Side-chain edits to a minibinder against a Flavobacteriaceae DUF1330 protein

A phenylalanine stands out in the binding site of the target, a DUF1330 domain-containing protein from Flavobacteriaceae. It belongs to a hydrophobic patch that meets aromatic side chains on the first helix of a 63-residue minibinder, whose second helix faces several charged groups. All structures and binding effects described here are computed, and none is measured.

Target sequence: MSQSYIEVTPEKFKEFIDFEIEGPFQMLNLLKFKEKVNETGTSGAEAYLEYMKAATPFFQDSKAKIIFNGKPMFNIIGPENHLEWDKVLIVEYASKQDFLGMITKEGYPGHLRTRALEDSRLILCTS

Starting binder sequence: MTRREKLEKRLKEAEKERHRLFKRLYDVVKKGGGKSKEEAERLAERKKDADRRIDYLEYLLNQ

Predicted structure:
């Protein structure tokens, strides 16, 4: 079993599908990019950018909103000699059905996301 | 058809298969039932195999 977390497991997918949420919610992405993607010769950061470009029409179709896109600089509280994440991305979705519809739509480039990442967290949030 | 065009076609086919497997995984998990966990796990494994095939084809295209 991998010690990194990149794709949803079937068990967690069921948990999310069964989780009742009615209104807008936010997906907090904590992302650690691969140093290099051997298959393309690009960095993980470049590969993630390609994912975002390819995913843009799908985000727009689902009316997803990027409400925060930031680069961690250093931990004020946390491991002193280790910065765990390369990017913090928060995307708001109007409904769970919009999110699920987006990721299951033909052509959605989920494999480009997977290929870019060394590790990640995807955390469902409400406000 | 050139060798590159053949590889690009195989890549497109592998990407479609990955999507088909993921969509079916979603449908199985959403429907639920007594055998859904086992089927979802099999589909997730097959999707990983498709991911490896995609990676290999992109490696070849990047040579």

The phenylalanine is target F13. Below, target residues are marked as such, and all other residues belong to the binder. Each trial edits the running best and is compared with it.

Trial 1. K23->T + V29->K changes helix 1, where K23 rests on target T104 and V29 on target K14 and I17. The pair is predicted to diminish binding sharply, and the starting design stays. The variant has no reliable bound arrangement, so its contacts cannot be read. A lysine may be ill suited beside positive target K14 and nonpolar target I17, but the threonine could also contribute.

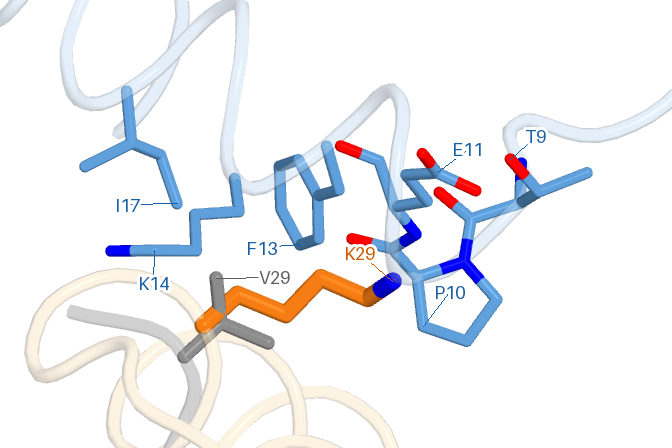
V29->K, with the variant overlaid on the earlier pose near target P10, F13, K14 and I17, shows the old side chain in gray, the new in orange and target residues in blue. The close-ups each come from a single predicted structure, whose polar contacts are dashed; a bond that most other predictions lack is treated as absent in the text.

Trial 2. E41->Q removes a charge from a helix 2 position with no stable target contact. It is predicted to leave binding about the same and is not kept. The glutamine also fails to engage the target, which probably explains the indifference.

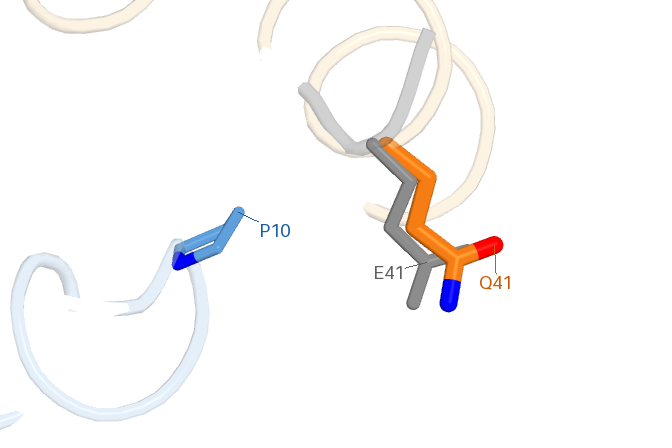
E41->Q is shown with target P10.

Trial 3. K6->R exchanges positive side chains early in helix 1, away from the interface. Predicted binding is essentially unchanged, and K6 stays. The arginine preserves the charge and makes no lasting contact, so the target likely sees little difference.

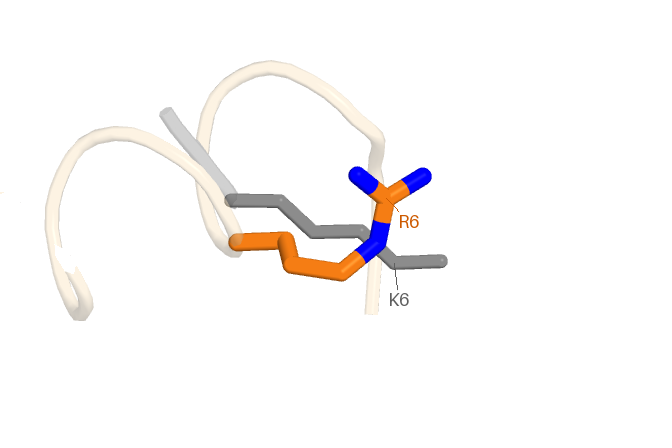
K6->R is shown, with no target residue near enough to draw.

Trial 4. K30->F + D55->L replaces a helix 1 lysine touching target I17 and a helix 2 aspartate lying against the similarly charged target E39. Together they are predicted to diminish binding greatly, and both are discarded. The binder can no longer be placed with confidence. Leucine may fit poorly among charged neighbours, but no contacts are available to show which edit is responsible.

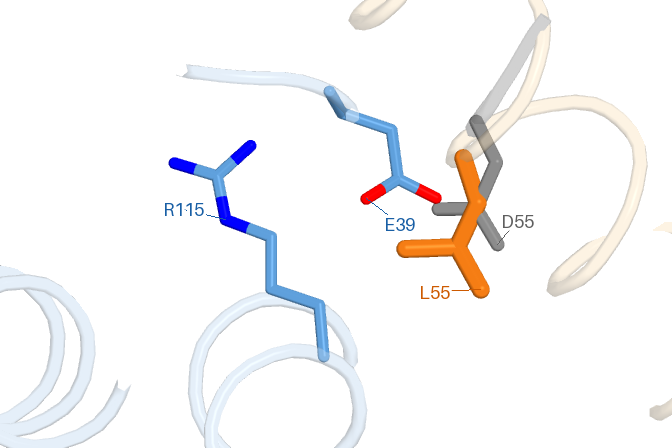
D55->L appears beside target E39 and R115.

Trial 5. E45->R + E58->T replaces two helix 2 glutamates: E45 has no persistent target contact, while E58 forms a salt bridge with target R115. The combination is predicted to boost binding strongly and becomes the running best. T58 sits against target E39 and R115 and hydrogen-bonds to the latter, while D55 takes over the salt bridge. R45 stays out of contact. A short, neutral hydroxyl side chain plausibly suits a spot bordered by both charges, although R45 may help through longer-range electrostatics.

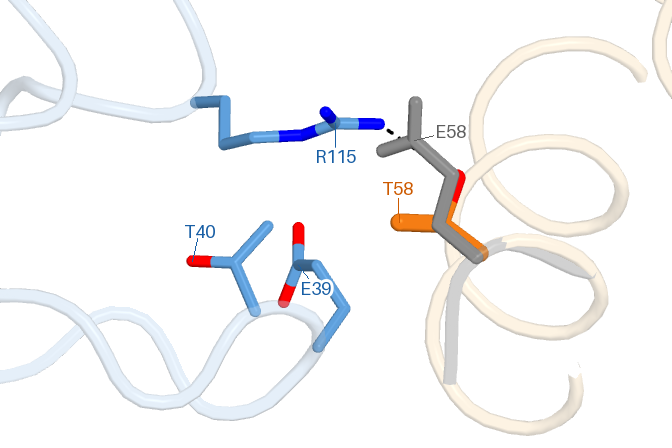
E58->T is drawn with target E39, T40 and R115.

Trial 6. V29->F + N62->K alters the valine against target K14 and I17 and a late helix 2 asparagine that hydrogen-bonds to the backbone of target E39. These edits are predicted to diminish binding substantially and are dropped. F29 spreads across target P10, F13, K14 and I17, whereas K62 loses the hydrogen bond and only grazes target E39. Crowding by the ring or loss of that bond may outweigh the broader contact.

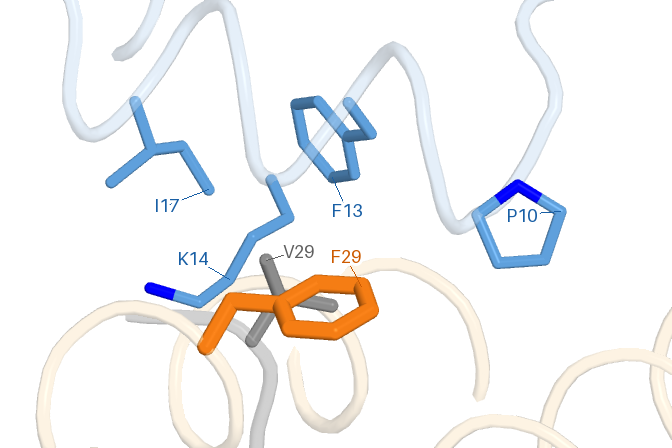
V29->F is shown among target P10, F13, K14 and I17.

Trial 7. R18->K changes a helix 1 arginine that forms a salt bridge with target E7 and lies against target H111. The edit is predicted to diminish binding sharply, so R18 stays. Lysine preserves both interactions. Elsewhere, N62 gains contact with target T40, but F22 leaves target T104, Y59 leaves target E39, and D55 loses its bridge to target R115. The local contacts do not explain the result; this particular design may shift on the target.

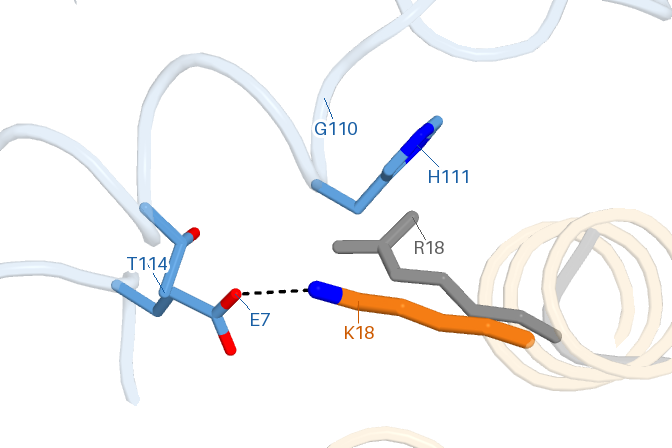
R18->K appears with target E7, G110, H111 and T114.

Trial 8. E15->I + R24->E changes two helix 1 residues, neither in regular contact with the target. The pair is predicted to boost binding and is carried forward. I15 now rests on target H111, while E24 remains uninvolved. R18 gains a hydrogen bond to target T114, and H19 gains one to the backbone of target K105. H19 also loses packing against target E106, F22 against target T104, and the D55 salt bridge opens. Nonpolar cover for the target's histidine ring is a plausible benefit, though neither edit is tested alone.

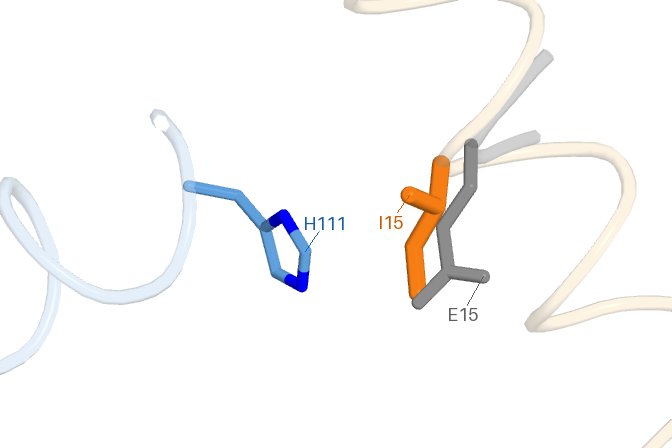
E15->I is drawn next to target H111.

Trial 9. D51->Q replaces a helix 2 aspartate whose negative charge lies close to that of target E7. It is predicted to boost binding and joins the running best. Q51 hydrogen-bonds to the backbone of target H111 and touches target H111 and T114. R18 also reaches target G110, L25 reaches target F13, and D55 regains its bridge to target R115. Relief of charge repulsion is a likely cause, and the new contacts may be secondary.

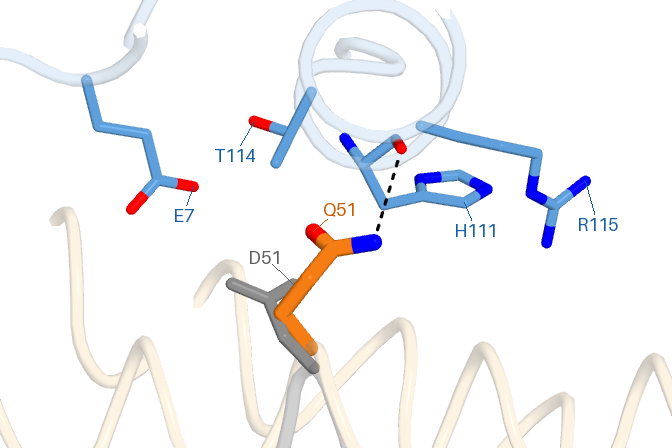
D51->Q is shown with target E7, H111, T114 and R115.

Trial 10. R18->K + K23->R edits the arginine that now engages target E7, G110, H111 and T114, along with the lysine on target T104. Predicted binding stays about level, and neither edit is adopted. K18 retains only the salt bridge, while R23 hydrogen-bonds to the backbone of target T104. Target R115 loses its bridge to D55 and its packing with T58. The new bond may compensate, or the edits kept since trial 7 may make R18 less critical.

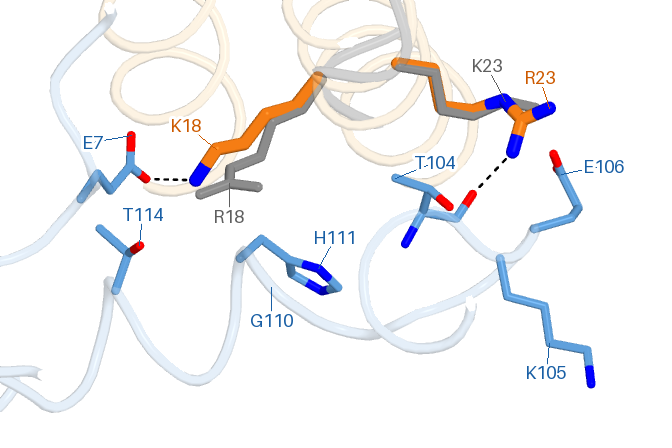
R18->K + K23->R appears with target residues including E7, T104, H111 and T114.

Trial 11. R18->K + D55->E pairs the same lysine edit with a longer acid in place of D55, which touches target E39 and bridges to target R115. The variant is predicted to bind about as well as the running best, which stands. K18 again holds only target E7. E55 stays against target E39 without the bridge, and T58 loses its hold on target R115. Lysine is now tolerated with two different partner edits, suggesting that its cost depends on the surrounding design.

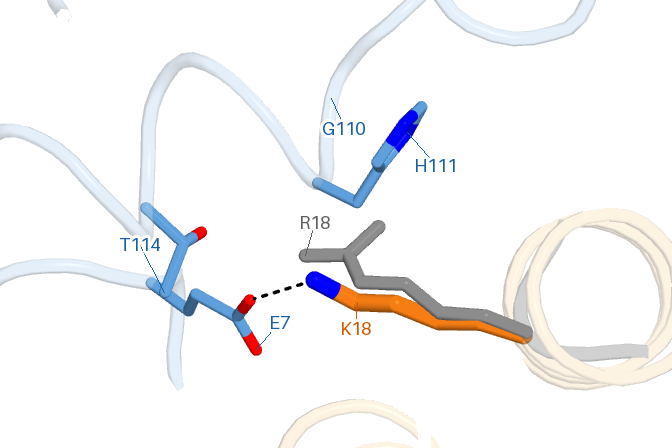
R18->K is viewed against target E7, G110, H111 and T114.

Trial 12. A44->V + Q51->S enlarges a helix 2 alanine on target P10 and shortens the glutamine at target H111 and T114. No appreciable change in binding is predicted, and the pair is set aside. V44 still meets target P10, but S51 has no stable contact. V29 replaces L25 against target P10 and F13, and R18 leaves target G110. Unless the valine compensates, this suggests that removing the acid at position 51 matters more than the glutamine's own contacts.

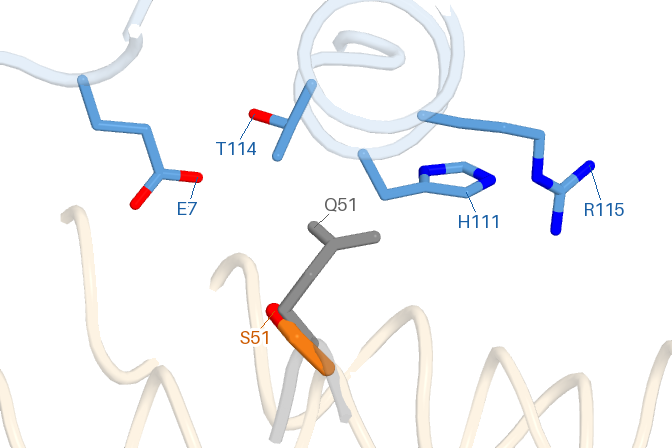
Q51->S is drawn with target E7, H111, T114 and R115.

Trial 13. F22->Y + E41->V adds a hydroxyl to the helix 1 ring lying on target F13 and I103, and replaces a glutamate that now brushes target P10. The edits are predicted to diminish binding and are not retained. Y22 keeps the same partners, and V41 only skims target P10 and E11. The contacts give no clear explanation, although placing a hydroxyl in a nonpolar patch may be costly.

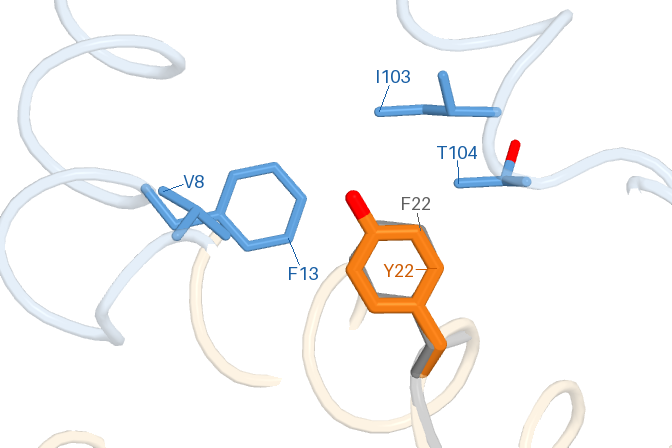
F22->Y is shown amid target V8, F13, I103 and T104.

Trial 14. A40->G + E41->I alters neighbours on helix 2, where A40 rests on target P10 and E41 scarcely reaches it. Binding is predicted to remain much the same, so the running best holds. Both new residues make only glancing contact with the proline. The alanine's methyl group therefore seems to add little, and position 41 again appears permissive.

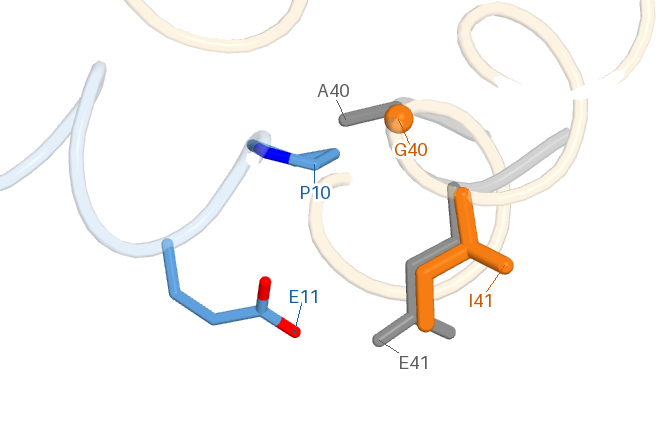
A40->G + E41->I appears near target P10 and E11.

Trial 15. A40->F + N62->H places rings at the alanine touching target P10 and the asparagine bonded to the backbone of target E39. This combination is predicted to diminish binding and is dropped. F40 contacts target T9, P10 and F13, and V29 gains target F13. However, L25 loses target P10 and F13, and A44 loses target P10. H62 touches target T40 without the former hydrogen bond. The phenylalanine may displace existing packing, though the missing bond could also account for the loss.

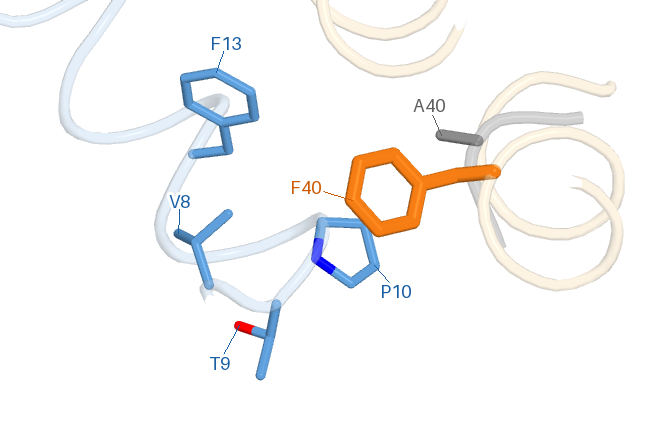
A40->F is drawn with target V8, T9, P10 and F13.

Trial 16. Y59->R replaces a helix 2 tyrosine lying against target E39. It is predicted to have little effect on binding, and Y59 remains. The arginine touches the same glutamate without forming a salt bridge, which may be why the opposite charge brings no advantage.

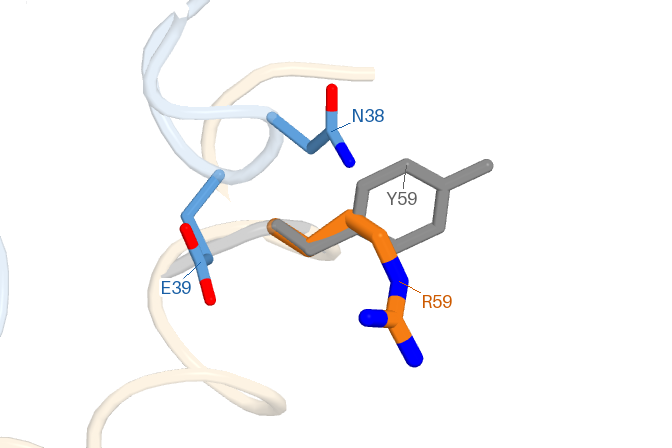
Y59->R is shown beside target N38 and E39.

Trial 17. R18->S + A40->L shortens the arginine spanning target E7, G110, H111 and T114 and enlarges the alanine on target P10. The pair is predicted to diminish binding and is not kept. S18 makes no lasting contact, while L40 still meets the proline. Loss of the salt bridge, which lysine preserves, is a plausible cause, but added bulk at position 40 cannot be excluded.

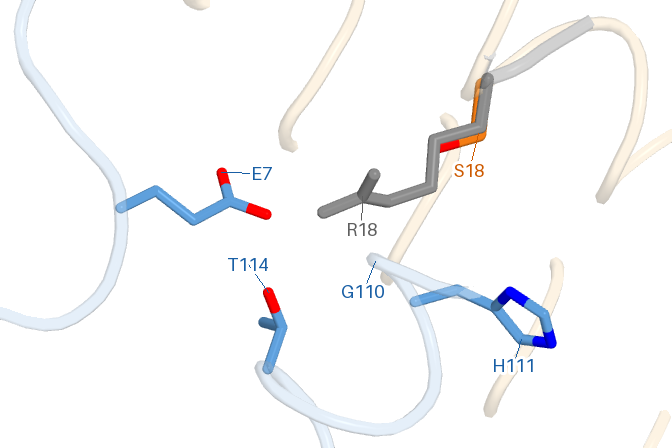
R18->S appears with target E7, G110, H111 and T114.

The best design overall is the one from trial 9. It carries E15->I + R24->E + E45->R + D51->Q + E58->T, which together are predicted to boost binding greatly over the start, and its interface is modelled with confidence.

Final binder sequence: MTRREKLEKRLKEAIKERHRLFKELYDVVKKGGGKSKEEAERLARRKKDAQRRIDYLTYLLNQ

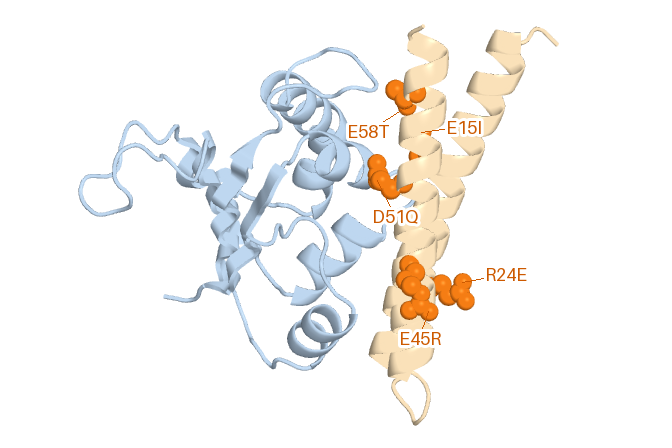
The whole final complex shows the target in pale blue and the binder in pale orange, with side chains that differ from the start as orange spheres.

The predictions favor a binder that covers the target's hydrophobic patch without crowding it. F22 lies on target F13 and I103, and Y26 spans target F13, I17, L100 and T104. The moderately sized L25 and V29 flank them, with small residues at positions 40 and 44 over target P10. H19 bonds to the backbone of target T104 and K105, although its role, like those of L25 and Y26, is inferred from contacts alone.

Around target E7 and H111, the favored design has nonpolar I15 and I54, positive R18 and K47, and a neutral residue at position 51. Arginine is the safer choice at 18, since lysine is tolerated only in some settings. Near target E39 and R115, it has a short polar T58, an acidic D55, and N62 for a backbone hydrogen bond.

The predictions argue against an acid at position 51. Less certainly, because these edits come in pairs, they disfavor glutamate at 15 or 58, serine at 18, tyrosine at 22, lysine or phenylalanine at 29, bulk at 40, replacement of N62, and phenylalanine at 30 combined with leucine at 55. The single edits tried at positions 6, 41 and 59 make little predicted difference.